The target is a RES domain-containing protein from Desulfoluna, possibly just one domain of it. The site is a largely nonpolar patch of short helices, adjoining loops and a bit of strand, with a few polar and acidic side chains among them. The binder is a helical minibinder of 85 residues.

Target sequence: MITLYRITSRRFGRDAAEAFSGDGARLYPGRWNSGGTPVVYTAETLSLAMLEMLVHLDEAMLAQRYVYFTLEVPDASVISLSPLLLPEGWASYPAPSATRQLGDAWLLAGEFLALKVPSALNPVEHTFLINPSHPDFSHCTVSGPISFVFDERLKDRT

Starting binder: MTKEEELEELGGKAQEELFKDFKEKYGDDADDDDDEDLEGFLKFKDFSKAFFKKNPRARFGIMLWVDANPDTPEAKILIKAIRAQ

The predicted pose of the binder on its target:
Amino acid sequence: MITLYRITSRRFGRDAAEAFSGDGARLYPGRWNSGGTPVVYTAETLSLAMLEMLVHLDEAMLAQRYVYFTLEVPDASVISLSPLLLPEGWASYPAPSATRQLGDAWLLAGEFLALKVPSALNPVEHTFLINPSHPDFSHCTVSGPISFVFDERLKDRT
Amino acid sequence: MTKEEELEELGGKAQEELFKDFKEKYGDDADDDDDEDLEGFLKFKDFSKAFFKKNPRARFGIMLWVDANPDTPEAKILIKAIRAQ
Repeated sequence: MITLYRITSRRFGRDAAEAFSGDGARLYPGRWNSGGTPVVYTAETLSLAMLEMLVHLDEAMLAQRYVYFTLEVPDASVISLSPLLLPEGWASYPAPSATRQLGDAWLLAGEFLALKVPSALNPVEHTFLINPSHPDFSHCTVSGPISFVFDERLKDRT
Repeated sequence: MTKEEELEELGGKAQEELFKDFKEKYGDDADDDDDEDLEGFLKFKDFSKAFFKKNPRARFGIMLWVDANPDTPEAKILIKAIRAQ
């Protein structure tokens, strides 16, 4: 079992069904998907999940209330992106189309519940894409919501 | 056979089909020297992109196949084409 972390605003993460619906990335795609199909981004650690939010939050949003969930996934349900196929510039901003195409191929193939890729913010750690429509999702254990707020010192970043 | 082994085997068949179909459209693949033939490589890159759009499992299977067979000329061409898409 691998433990993964997902942060949502308290307003939009009231329960596990809402937090793992995949609607966010369907409407507002990430580095590894093109949109239009539900997919969930999770982080290998809670600290990585927090860091990934911090790069996008302004001061007003930092003051809001957040929750996190844990997702426990069977090891056999995860496939890793081959290092040989990691596109040049994969961590750049804006993200290259090649990372979106790799994620789309995994999602459309439908063979594995989760795709493990390096994090653009901290490549030693990983982002796990979750297909919420995959049958193996019923074998996962979800815990949460657990409330937290960002430390007051993060609000003085300017 | 595991899911991963099945996908790898599918990848091997898919890359054979891809190169066969490319040769049928653009001629002898013996001229496909990716170090000296930029025009040929760009044709292959675009052709393989269209092939994968029609065959989503094939792209993922080829990922597993090239990881298992990295020393082949086909794998080297495929890795370069996929990374450039």

All structures and effects here are computed, by comparing predicted interfaces, and none is measured.

At the start, the binder's third helix lays Phe60, Met63, Leu64 and Val66 across a surface that includes target Ile79, Leu81, Leu85 and Trp106, while binder Arg57 forms a salt bridge with target Glu111. Its first helix reaches target Glu111 and Phe112, and its fourth covers target Leu84 to Pro87.

The first variant changes Asp67 to Glu and Gln85 to Leu, and is predicted to improve binding. Glu67, in the third helix, keeps the hydrogen bond to target Ser82. At the binder's C-terminus, Leu85 only grazes target Ala98, where the glutamine's backbone bonded to Ser97 and Gln101. Binder Phe60 gains target Leu102 and Ala105, so better seating may be the reason. Neither edit can be credited alone, and both carry forward in the running best.

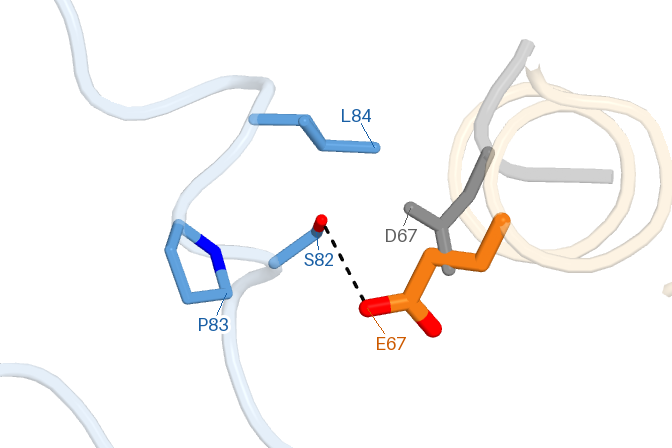
Asp67 to Glu beside target Ser82, Pro83 and Leu84, with the old side chain gray, the new one orange and target residues blue. Dashes in these pictures mark polar contacts in a single prediction; a bond that most other predictions lack is treated as absent in the text.

Changing binder Ile79 to Val, in the fourth helix, is expected to reduce affinity. Isoleucine packs against target Leu85, whereas valine, one carbon shorter, only brushes Leu84 and Leu85. The position seems to need the extra reach, and isoleucine stays.

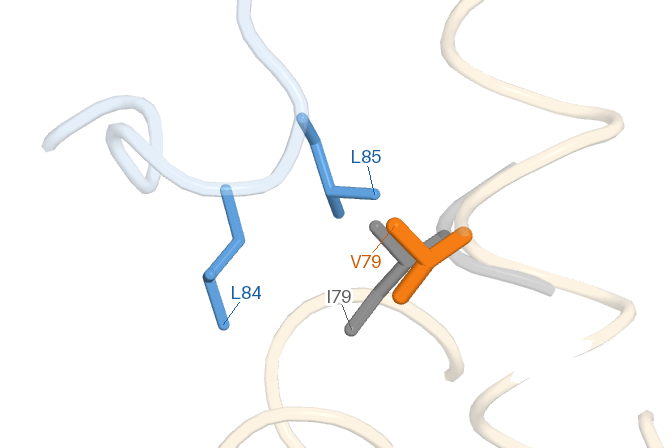
Binder Ile79 to Val, with target Leu84 and Leu85.

Binder Phe60 to Tyr is predicted to impair binding severely, and no reliable complex emerges. The phenylalanine sits among target Ile79, Leu102, Ala105, Trp106 and Leu115. An added hydroxyl would plausibly be crowded there, or buried without a partner.

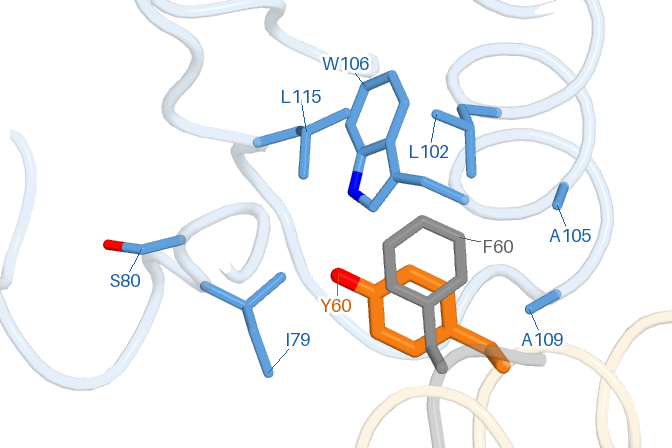
Binder Phe60 to Tyr, with target Ile79, Leu102, Ala105, Trp106 and Leu115.

With Glu4 to Lys, in the binder's first helix, affinity is expected to rise. Lysine keeps the packing against target Phe112 and adds a hydrogen bond to the backbone of Val78. Its amine can donate to a carbonyl as glutamate cannot, and a positive charge may also suit the nearby target Asp75. This becomes the running best.

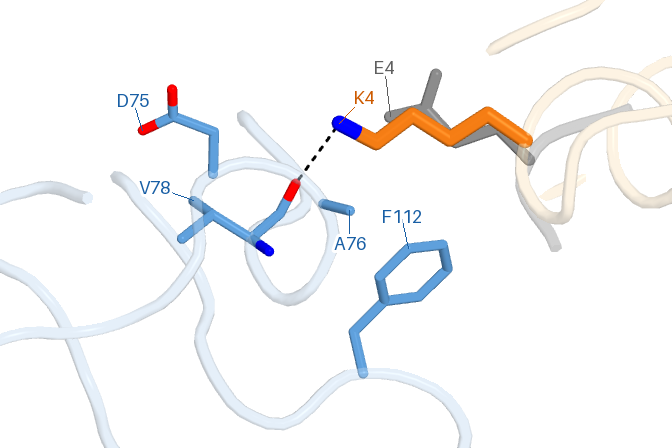
Binder Glu4 to Lys, with target Asp75, Ala76, Val78 and Phe112.

Arg57 to Ser together with Met63 to Ile, both in the third helix, is expected to reduce affinity sharply. The binder's placement becomes uncertain. Serine cannot replace the salt bridge to target Glu111, and branched isoleucine may fit poorly where flexible methionine lay across target Ile79, Leu81, Ser82 and Leu85. Either edit could be responsible.

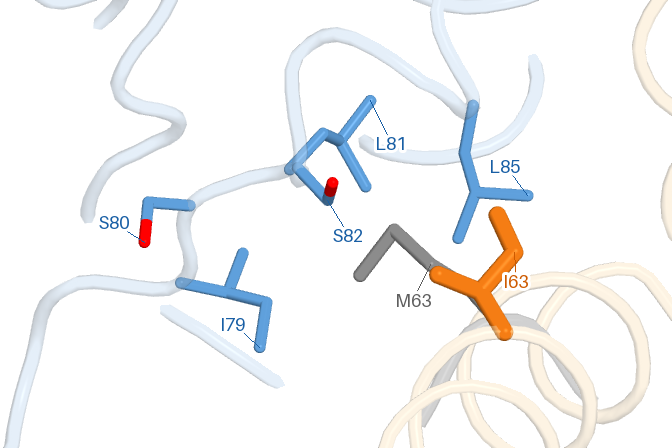
Binder Met63 to Ile, with target Ile79, Leu81, Ser82 and Leu85.

Pairing Phe60 to Tyr with Val66 to Ile is predicted to impair binding greatly, again without a dependable model of the complex. Binder Val66 was only skimming target Leu84. Tyrosine alone had the same effect, so it is the likelier cause, and we learn little about the isoleucine.

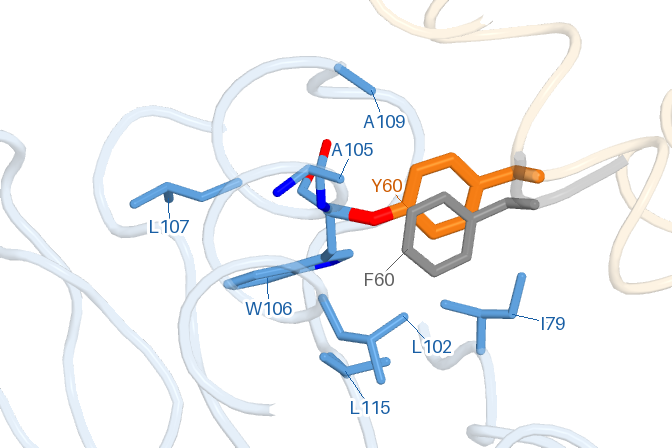
Binder Phe60 to Tyr, with target Ile79, Leu102, Ala105 and Trp106.

A variant with Lys4 to Glu and Leu7 to Gly is expected to lose a great deal of affinity. Glu4 rests on target Ile79 but lacks the bond to Val78, and Gly7 gives up the leucine's packing on target Glu111 and Phe112. Glycine may also loosen the first helix. Reversing a favorable edit probably explains some of the loss, and a new salt bridge from binder Lys3 to target Asp136 does not make up for it.

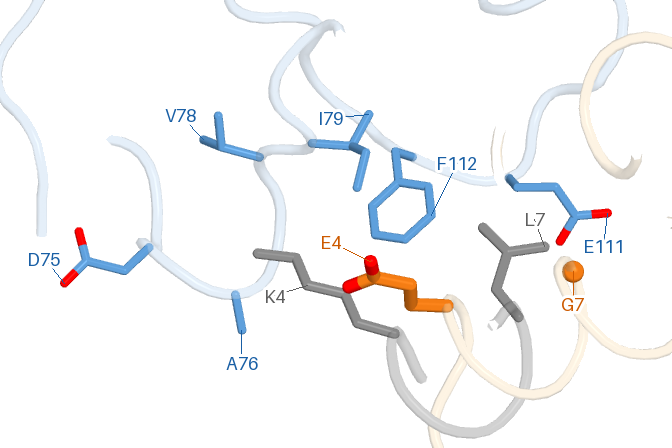
Binder Lys4 to Glu and Leu7 to Gly, with target Val78, Ile79, Glu111 and Phe112.

Binder Val66 to Ser is predicted to impair binding heavily. Valine's light touch on target Leu84 disappears, and in the first helix Lys4 loses target Val78 and Leu7 loses Phe112. So small a local contact hardly explains this, but a nonpolar side chain here may help hold the third helix in place.

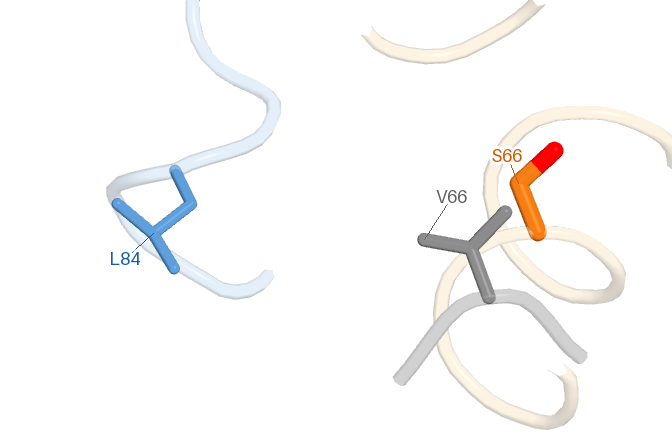
Binder Val66 to Ser, with target Leu84.

Lys49 to Arg, in the binder's second helix, leaves predicted binding about the same. Lysine just reaches target Gln101, and arginine makes no lasting contact. The swap preserves the charge at the edge of the site, and is not carried forward.

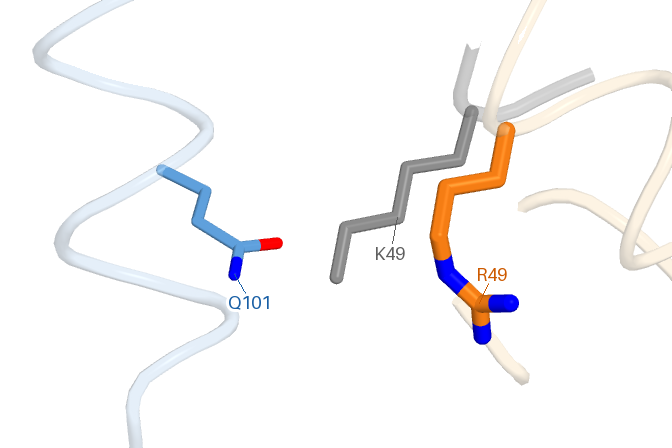
Binder Lys49 to Arg, with target Gln101.

For Glu9 to Ile, in the first helix, a large drop in affinity is expected. Neither side chain has a stable contact with the target, so the cause is unclear. The helix may shift, since binder Lys4 loses target Val78 and Phe112, and Lys3 again pairs with target Asp136.

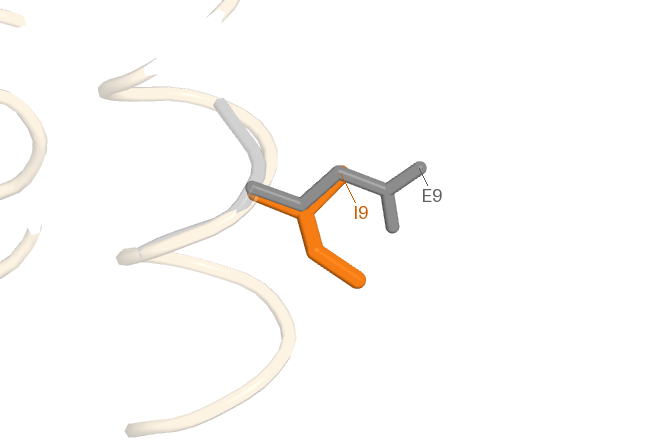
Binder Glu9 to Ile, with no target residue near enough to draw.

Binder Ile79 to Tyr is predicted to impair binding strongly. Tyrosine still packs against target Leu84 and Leu85, but binder Lys4 loses its contacts and Met63 leaves target Ile79. The bulky ring may push the binder out of register. Taken with the valine result, this suggests a close size requirement.

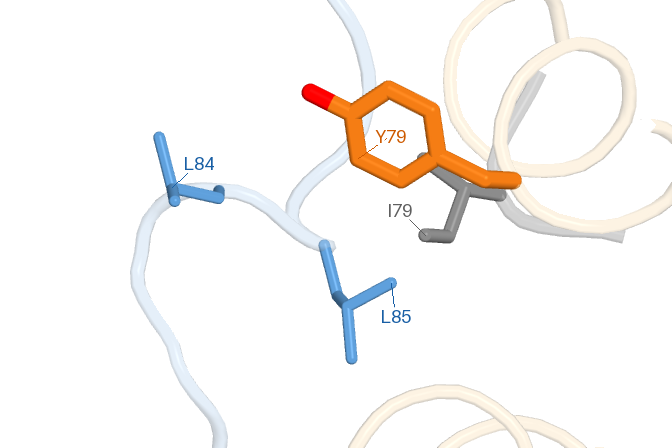
Binder Ile79 to Tyr, with target Leu84 and Leu85.

Combining Phe60 to Ile with Glu67 to Asn is expected to leave affinity essentially unchanged. Ile60 meets target Ala109 and Phe112 instead of the pocket by Trp106, and Asn67 keeps the hydrogen bond to Ser82. Binder Met63 loses contacts while Leu64 and Val66 gain some. Apparently position 60 need not be aromatic, nor position 67 charged. The running best stands.

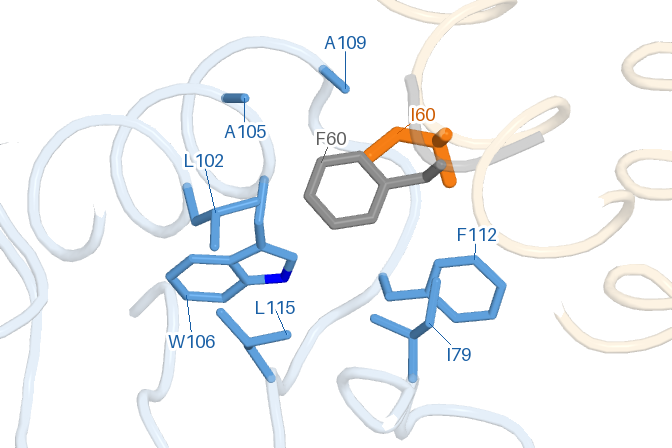
Binder Phe60 to Ile, with target Ile79, Trp106, Ala109 and Phe112.

Arg59 to Phe with Phe60 to Leu, neighbors in the third helix, is predicted to improve binding greatly. Arginine only grazed target Gln101, Leu102 and Ala105, whereas Phe59 packs against Leu102 and Ala105, and Leu60 moves to Ala109 and Glu111. Binder Met63, Leu64 and Val66 gain target Leu102, Ile79 and Leu85 respectively, though Lys4 loses its contacts. A ring probably suits this nonpolar helix face better than a charge, with leucine making room, but the edits are not tested separately. Both enter the running best.

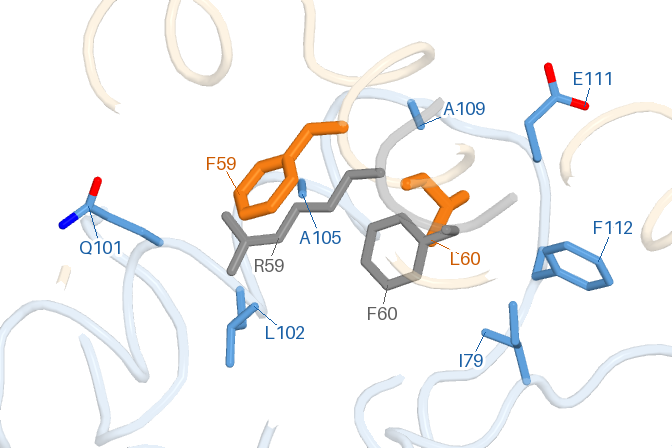
Binder Arg59 to Phe and Phe60 to Leu, with target Leu102, Ala105, Ala109 and Glu111.

Little change in affinity is expected from Glu36 to Asp with Val66 to Ile. Binder position 36 lies in a loop with no persistent target contact, and Ile66 packs on target Leu85 as valine does. Either branched nonpolar residue seems to serve, and neither edit is kept.

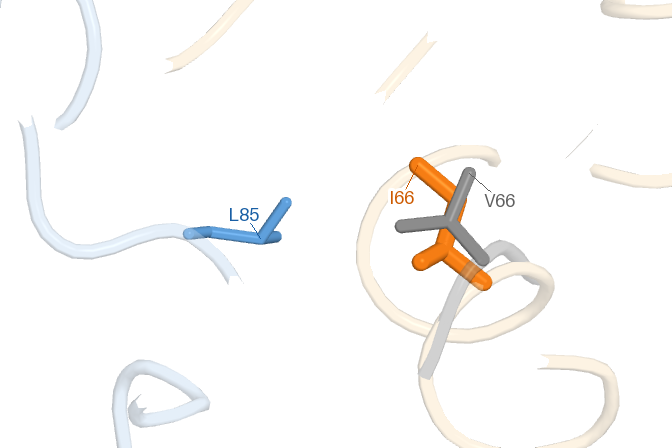
Binder Val66 to Ile, with target Leu85.

Lys43 to Leu and Phe52 to Ser, in the second helix, together make no appreciable difference to predicted binding. Neither position engages the target before or after, which probably explains the tolerance. Binder Ile82 gains target Leu102 as Phe59 loses it, and the running best is unchanged.

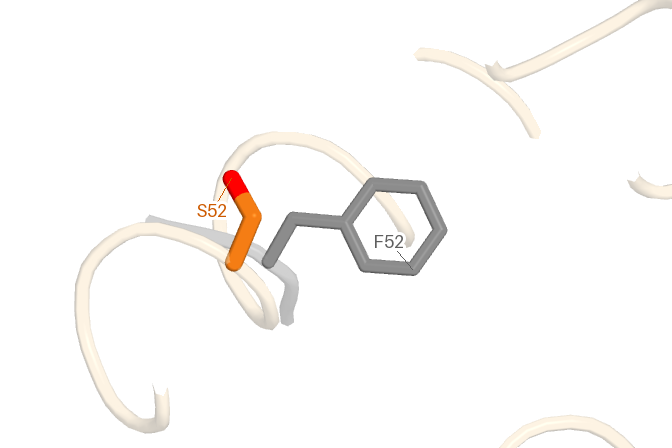
Binder Phe52 to Ser, with no target residue within drawing range.

Phe47 to Leu, also in the second helix, is expected to be about neutral for affinity. Neither side chain holds a contact with the target, and the only loss is binder Arg83's packing on target Leu86. The edit is not adopted.

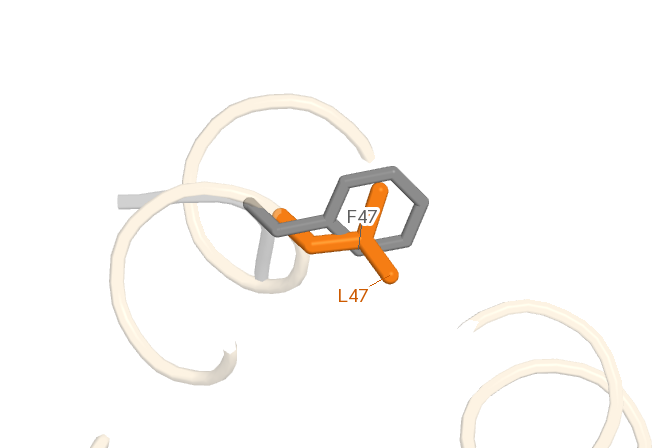
Binder Phe47 to Leu, with no target residue close by.

The best design overall carries Glu4 to Lys, Arg59 to Phe, Phe60 to Leu, Asp67 to Glu and Gln85 to Leu. It is predicted to bind far better than the start, with a confidently modelled interface.

Final binder: MTKKEELEELGGKAQEELFKDFKEKYGDDADDDDDEDLEGFLKFKDFSKAFFKKNPRAFLGIMLWVEANPDTPEAKILIKAIRAL

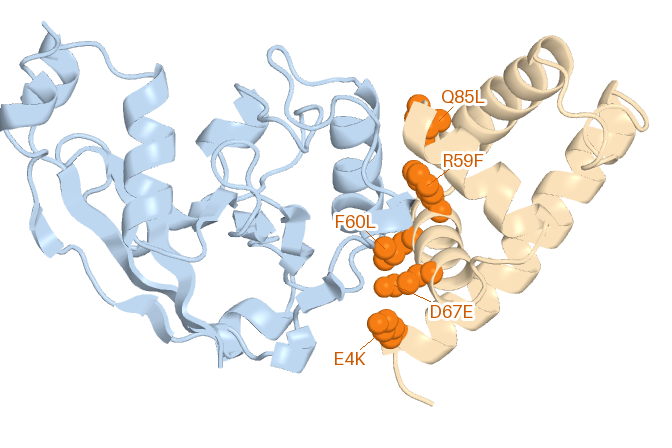
The final complex, with the target pale blue, the binder pale orange and the changed side chains as orange spheres.

For this target, the predictions favor a nonpolar face on the binder's third helix: Phe59 against target Leu102 and Ala105, paired with Leu60 by Ala109, then Met63, Leu64 and Val or Ile at 66 over target Leu102, Ile79 and Leu85. In the fourth helix they favor isoleucine at 79 against target Leu84 and Leu85, with Ile82 and Arg83 alongside.

Around that core, the favored design keeps binder Arg57 paired with target Glu111, Lys3 and Leu7 on Glu111 and Phe112, and a polar residue at 67 beside target Ser82. Lysine is preferred to glutamate at 4, although its contacts do not persist in the final model. The tested edits in the second helix matter little.

The predictions argue against tyrosine at binder position 60, serine at 66, valine or tyrosine at 79, and isoleucine at 9, even though that position makes no steady contact. They also disfavor Ser57 with Ile63 and Glu4 with Gly7, each judged only as a pair.